# A helical minibinder against FlgN, mutation by mutation

The starting design was an 83-residue minibinder that lay along the helices of its target, the bacterial flagellar protein FlgN.

Target sequence: MPEMLKPMRESIEREFERFQQMLRAQAELYRTLIGLAKKQAQKIAEKHIDGFIGVLEEKRTILQEIESIEVSSAPLRDAWESRSQLADEETRRRVRGLVDEIRRLLEELLELESNSQSELGHAKDLVEEQLRQVNAGPDAMRSYKGPVQCKPRFMNEIG

Starting design: EREREREREREREERERERRIPPALNFAFREIREAAAEDRDADDDGGRRRGIRGIIDAAEGFQRALLALVRFMISFFLDFDDD

The two are predicted to dock like this:
Amino acid sequence: MPEMLKPMRESIEREFERFQQMLRAQAELYRTLIGLAKKQAQKIAEKHIDGFIGVLEEKRTILQEIESIEVSSAPLRDAWESRSQLADEETRRRVRGLVDEIRRLLEELLELESNSQSELGHAKDLVEEQLRQVNAGPDAMRSYKGPVQCKPRFMNEIG
Amino acid sequence: EREREREREREREERERERRIPPALNFAFREIREAAAEDRDADDDGGRRRGIRGIIDAAEGFQRALLALVRFMISFFLDFDDD
């Protein structure tokens, strides 16, 4: 294959650099989500409902940024998939390293968020039990129908 | 004139972001806000516990949508190294 013209090769190299910058930005957003997931676990353990809601608000903001970056990066990702054979070995190793790190971050996030799902289920069970006790005091309350009952461990636990 | 074009561009970008956030995440967060408002208006233990239950229900919806999104993102990167 004849050598590429110098301006085209430089344009392709800049495109690969932008893709790497995008991957680094995504990794930072995933690291932020991991920090928020750990903070959420702390708020659940502290029985701090307003702090817990605040963490969910921060997560939504970060997820909006992640989606925005994923949309704007689609052309760069497509270019990498079609032209990565033109990149030198060092560039390919850097991209692979960034992708591997992103995958590791997402797997860590999945574990943390799965644990949070389980803790919320336990919290729901506790509140549902408490509601049954409030509603069952008089027998007339047996006709009461709550659609969902929760047991928030972090709201009613005594030291 | 350029300011108006920038304003229209910003509005367009904001609407695109809102449309791209998985609808389940946006719906669940709105429910969290509504449940939190009901909790603040509660005047007895039963009302407060129903408000807290509502918050936890909405949060579970958020967590399910988030987990689905994380699994999707993981699968998106799994095939990246295929030759």

All structures and outcomes described here were predicted by computer, and none was measured experimentally.

The binder's third helix made most of the contact. Its early turns met target Leu120 through Leu131, its middle crossed target Leu56, Lys59 and Glu113, and its far end rested on a hydrophobic surface including target Val99, Leu106 and Leu110. The second helix and the preceding loop lay against the stretch from target Ile53 to Glu67. Each mutant was made from the working design, meaning the best one so far.

## 1. R64F and D81E

In the third helix, binder Arg64 only grazed target Gln117, and binder Asp81 sat near the like charge of target Asp100. With both mutations made, predicted binding was comparable to the starting design's, and neither was kept.

Phe64 remained on the margin. Glu81 formed a salt bridge with target Arg103 but stayed near Asp100, and hydrogen bonds from binder Arg49 and Gln63 disappeared, so gains and losses may have cancelled.

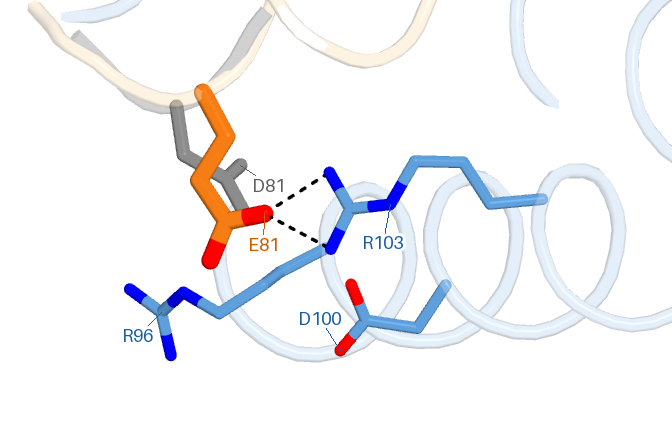
D81E beside target Arg96, Asp100 and Arg103, with the old side chain in gray, the new one in orange and target residues in blue. Here and below, any dashes link polar atoms that lie close in one sampled model; a bond that most other predictions lack is treated as absent in the text.

## 2. A36V and L67K

Binder Ala36, in the second helix, brushed target Ile53, while Leu67, in the third, lay against target Glu113, Ser114 and Gln117. Modelled target engagement was reduced, and the pair was dropped.

The binder could not be placed reliably. Lysine may have been a poor substitute for leucine's nonpolar packing, even beside a glutamate, but the bulkier valine could also have contributed.

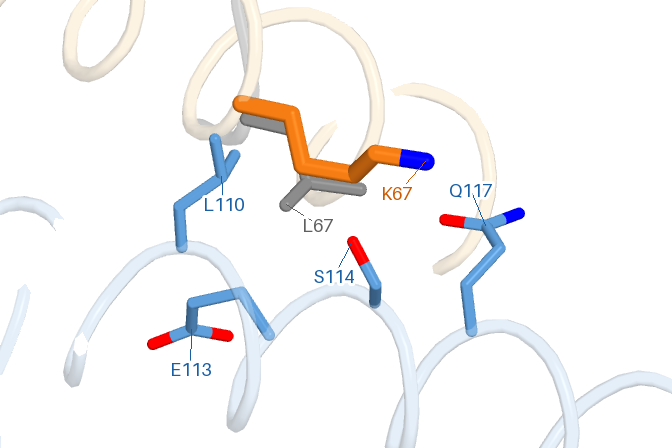
L67K with target Leu110, Glu113, Ser114 and Gln117.

## 3. I21V and D81S

Ile21, in the binder's loop, touched target Gln64 and made a backbone hydrogen bond to target Glu67; binder Asp81 lay near target Asp100. In the model, this mutant behaved much like the working design, which stayed unchanged.

Val21 had no persistent contact, while Ser81 hydrogen-bonded to target Arg103. Either the loop contact mattered little or relief of the charge repulsion offset its loss.

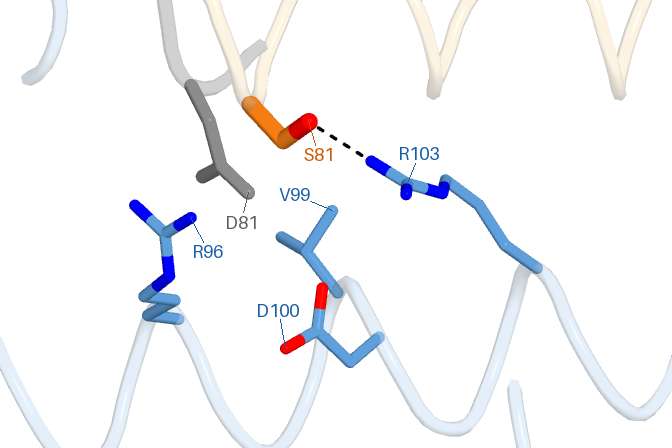
D81S with target Arg96, Val99, Asp100 and Arg103.

## 4. N26D

Asn26, in the binder's second helix, scarcely reached target Arg60. The N26D mutant was expected to bind about as well as the working design and was not carried forward.

Asp26 did form a salt bridge with Arg60. Such pairs often gain little at the edge of an interface, where water competes for both charges, and that may have applied here.

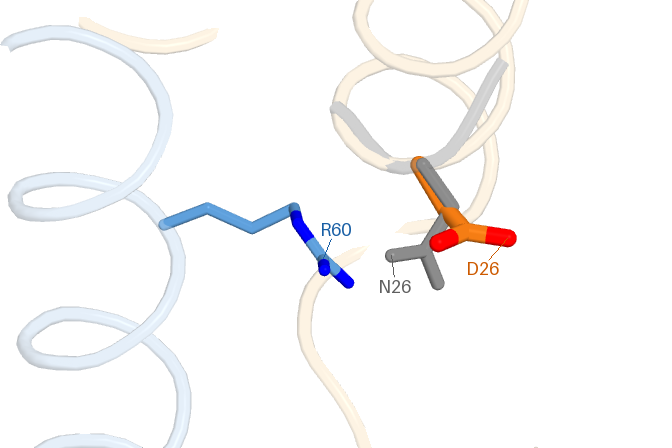
N26D beside target Arg60.

## 5. I21H and L67R

Binder Ile21 held the loop against target Gln64 and Glu67, and binder Leu67 covered target Glu113, Ser114 and Gln117. With these mutations, predicted binding was poorer, so both were discarded.

No dependable pose emerged. Arginine, like lysine, put a long cation at position 67, which suggests that the site preferred a nonpolar side chain, although neither substitution was tested alone.

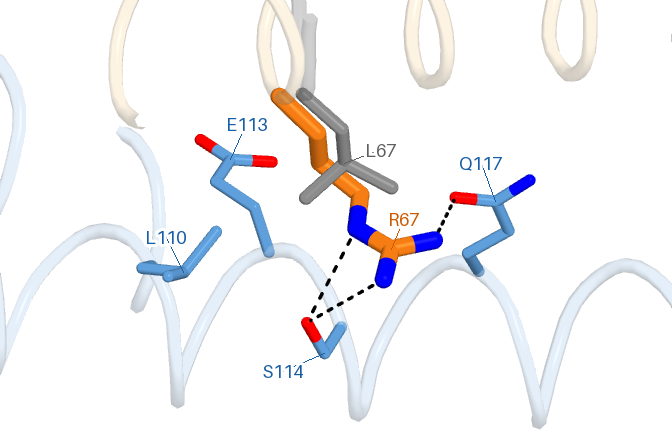
L67R with target Leu110, Glu113, Ser114 and Gln117.

## 6. F62D and V70E

Midway along the third helix, binder Phe62 rested on target Leu56 and Lys59, and binder Val70 sat among target Leu106, Leu109 and Leu110. Computed engagement fell sharply, and the working design stood.

The model gave no trustworthy placement. Burying a carboxylate among leucines strips away its water without supplying a partner, so Glu70 was a plausible cause, though its effect could not be separated from that of Asp62.

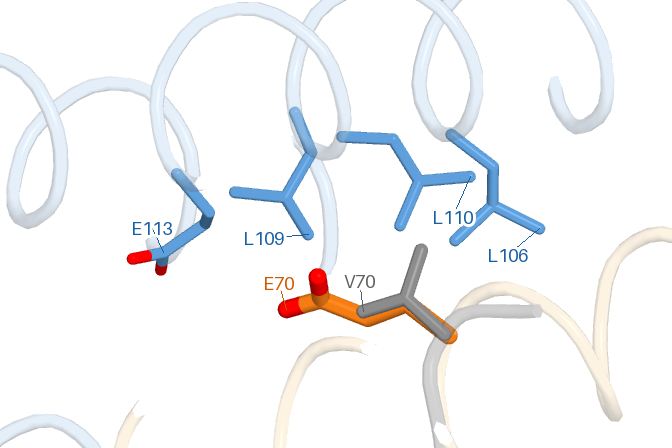
V70E with target Leu106, Leu109, Leu110 and Glu113.

## 7. R49L

Binder Arg49, early in the third helix, hydrogen-bonded to target Gln130 and leaned on both it and Leu131. R49L behaved as an improved binder in the model and became the working design.

Leu49 gave up the hydrogen bond but packed against target Val127, Gln130 and Leu131, and binder Arg53 gained contact with target Glu128. This largely nonpolar patch probably suited leucine better than a charged side chain.

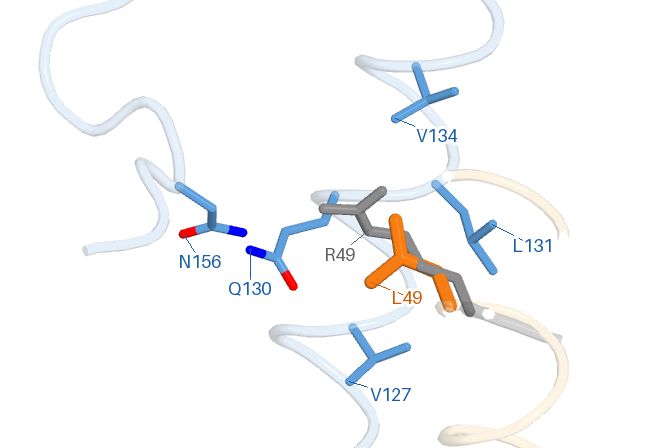
R49L with target Val127, Gln130, Leu131 and Val134.

## 8. R4Q

Arg4, in the binder's first helix, had no lasting contact with the target. The mutant was predicted to bind about as well as the working design and was set aside.

Gln4 made no steady contact either, so the interface presumably felt little of the change.

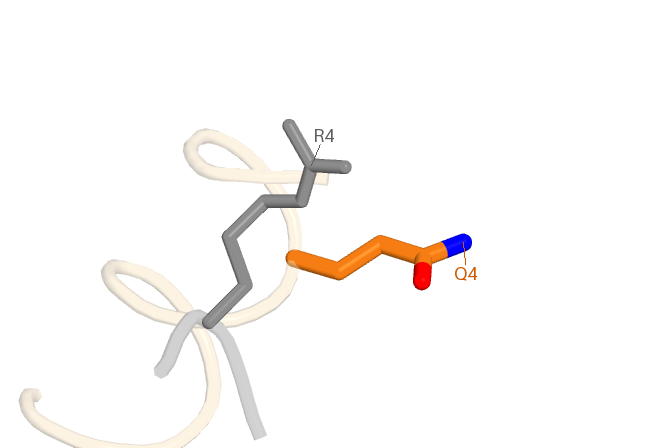
R4Q, with the old binder laid onto the new pose and no target residue close enough to draw.

## 9. F77M

Late in the third helix, binder Phe77 lay against target Ile102, Arg103 and Leu106. With methionine there, expected binding was comparable, and phenylalanine stayed.

Met77 touched target Val99 and Ile102. A flexible hydrophobic side chain apparently served this surface about as well as a ring.

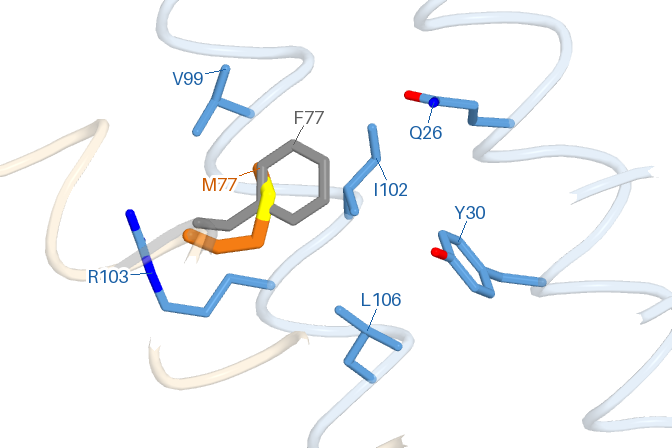
F77M with target Tyr30, Val99, Ile102, Arg103 and Leu106.

## 10. D39Y and F76N

Binder Asp39, in the second helix, had no steady partner on the target, while Phe76, in the third, leaned on target Arg77. Predicted engagement improved, and both mutations joined R49L in the working design.

Tyr39 reached target Ile49, and binder Ile55 gained contact with target Phe52, whereas Asn76 only skimmed target Glu70 and Arg77. Better coverage of the nonpolar patch around Ile49 is a reasonable explanation, but replacing Phe76 may also have helped.

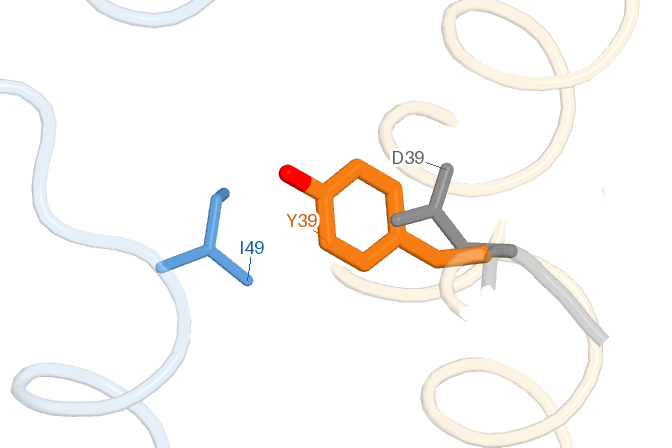
D39Y beside target Ile49.

## 11. F29H and E60L

Binder Phe29, in the second helix, lay across target Leu56, Glu57 and Arg60, and Glu60, in the third, formed a salt bridge with target Lys124. The modelled mutant behaved as an equivalent binder and was not adopted.

His29 kept Glu57 and Arg60 but lost Leu56, which binder Ile32 picked up. Leu60 packed against target Leu120 and Lys124, perhaps compensating for the lost salt bridge.

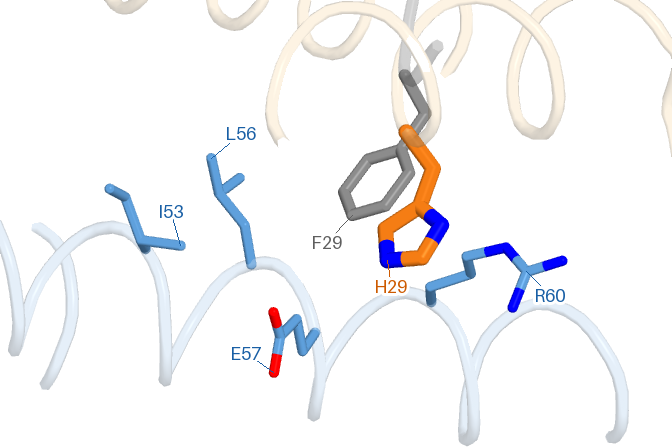
F29H with target Ile53, Leu56, Glu57 and Arg60.

## 12. Y39S and I55K

Binder Tyr39 touched target Ile49, and Ile55, in the binder's third helix, sat on target Phe52 and Ile53. This mutant was predicted to bind less avidly than the working design and was rejected.

Ser39 made no stable contact. Lys55 lost Phe52, although it lay along target Ile49 and Ile53 and formed a salt bridge with target Asp50. The ion pair apparently did not repay the loss of hydrophobic cover, but either mutation could have been responsible.

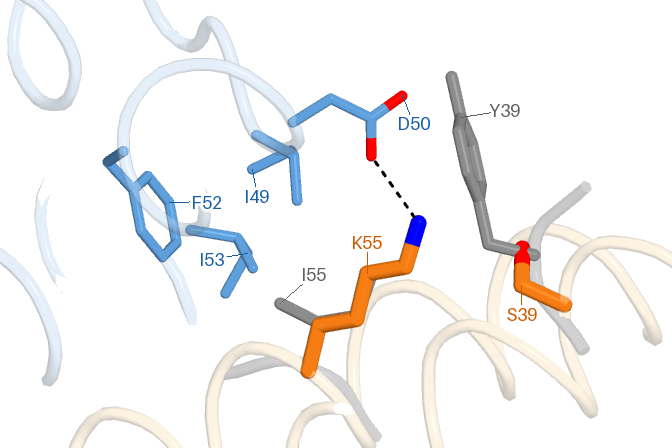
I55K and Y39S with target Ile49, Asp50, Phe52 and Ile53.

## 13. F77M

In the working design that now carried Tyr39 and Asn76, binder Phe77 touched target Val99, Ile102 and Leu106, with a backbone hydrogen bond to target Arg103. With F77M made here, predicted binding was again comparable, and the mutation was not kept.

Met77 packed against Val99, Ile102 and Arg103, while target Phe19 exchanged binder Phe80 for Leu78. This end of the interface seemed able to accommodate modest repacking.

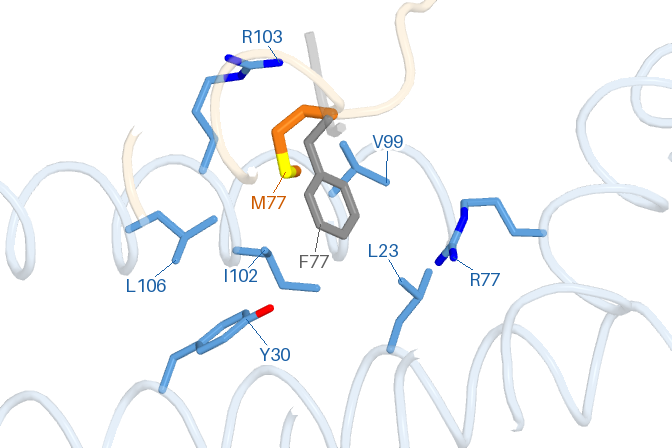
F77M with target Val99, Ile102, Arg103 and Leu106.

## 14. L67I and F77M

Binder Leu67 lay on target Glu113, Ser114 and Gln117, and binder Phe77 on target Val99, Ile102 and Leu106. The computed effect on engagement was about neutral, so the working design stood.

Ile67 retained Glu113 and Gln117, and Met77 touched Ile102. Set beside the lysine and arginine mutants, the tolerance of isoleucine suggests that nonpolar character mattered more than exact shape at position 67.

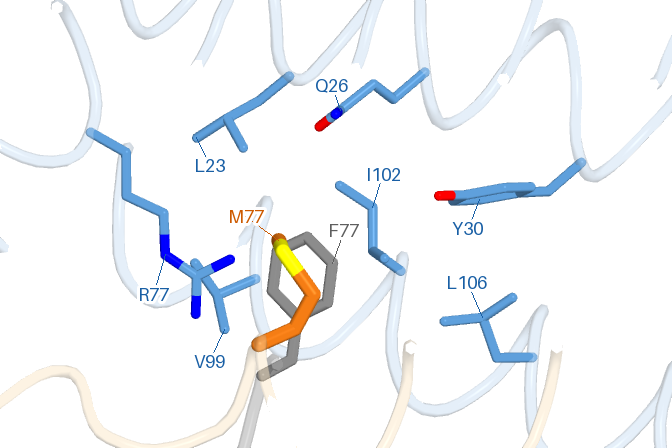
F77M with target Tyr30, Val99, Ile102 and Leu106.

## 15. F62E and V70I

Binder Phe62 rested on target Leu56, Lys59 and Leu63, and binder Val70 on target Leu109 and Leu110. The mutant behaved as an improved binder in the prediction, and both mutations entered the working design.

Glu62 formed a salt bridge with Lys59, despite lying near target Glu113. Ile70 reached target Leu106 as well as Leu109 and Leu110, and binder Phe29 shifted from target Leu56 and Glu57 to Lys59 and Leu63. The ion pair, the fuller packing or both could explain the gain. Since an acid was accommodated at position 62, Glu70 became the likelier culprit in mutant 6, though the shorter aspartate need not behave like glutamate.

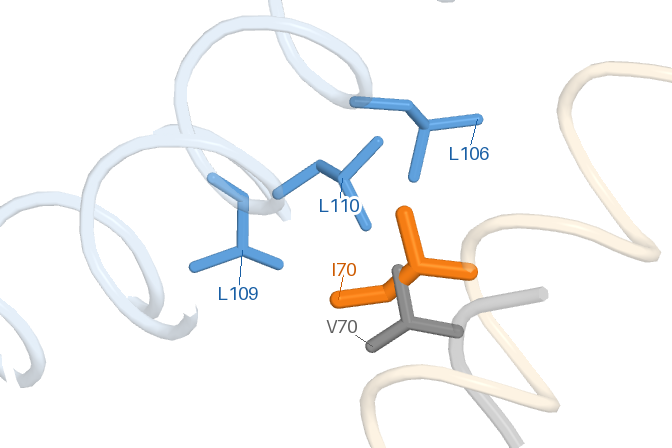
V70I with target Leu106, Leu109 and Leu110.

## 16. E18R

Glu18, in the binder's first helix, made no regular contact with the target. E18R was expected to bind about as well as the working design and was left out.

Arg18 found no steady partner either. Nearby, binder Arg20 settled against target Glu67 and Val71, evidently to little effect.

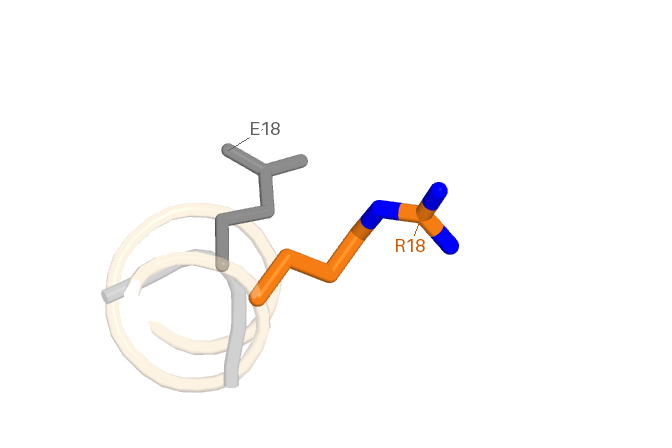
E18R, with no target residue near enough to be drawn.

## 17. E7R and L25I

Binder Glu7, in the first helix, had no sustained target contact, and Leu25, in the second, just grazed target Leu63. With both mutations made, predicted binding was comparable, and neither was retained.

Arg7 stayed free of the target and Ile25 remained marginal, while binder Ile21 lost its contact with target Gln64. Both mutated positions were probably too peripheral to matter much.

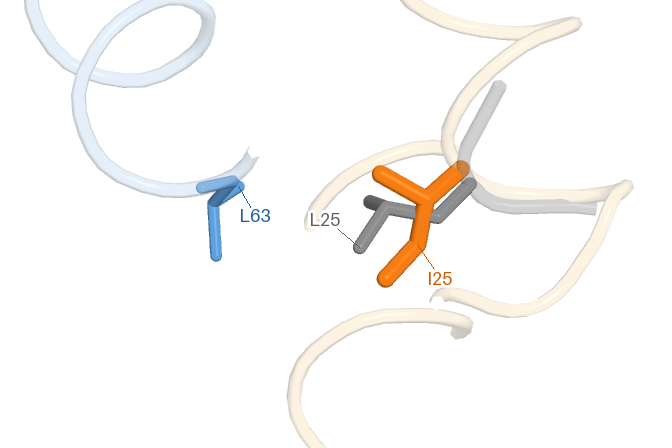
L25I beside target Leu63.

## The final design and what FlgN wants

The best design overall was mutant 15, carrying D39Y, R49L, F62E, V70I and F76N. Its predicted binding was far better than the starting design's, and its interface was modelled with confidence.

Final design: EREREREREREREERERERRIPPALNFAFREIREAAAEYRDADDDGGRLRGIRGIIDAAEGEQRALLALIRFMISNFLDFDDD

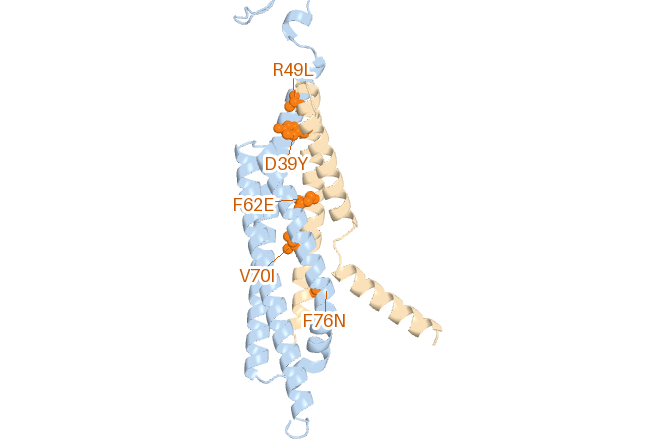
The whole final complex, with the target in pale blue, the binder in pale orange and the side chains that differ from the start as orange spheres.

The predictions favored a long binder helix with a mostly nonpolar face. At one end, that meant leucine at position 49 against target Leu131. Further along, it meant leucine or isoleucine at 67 and an aliphatic residue at 70, isoleucine in the best design, among target Leu106, Leu109 and Leu110. At the far end, phenylalanine and methionine served similarly at 77 against target Ile102. The patch of target Ile49, Phe52 and Ile53 appeared to favor hydrophobic cover, supplied by binder Tyr39 and Ile55.

Charges fitted where they had partners, with binder Glu62 facing target Lys59, and binder Asp57 and Glu60 facing target Lys124. A new salt bridge was no guarantee of a predicted gain, however, and changing charges on noncontacting positions of the first helix achieved little.

The predictions argued against a cation at binder position 67, an acid at 70, and serine at 39 combined with lysine at 55. Each warning came from paired mutations, but together they point toward keeping charged side chains out of the binder's nonpolar contacts and covering the target's hydrophobic patches more fully.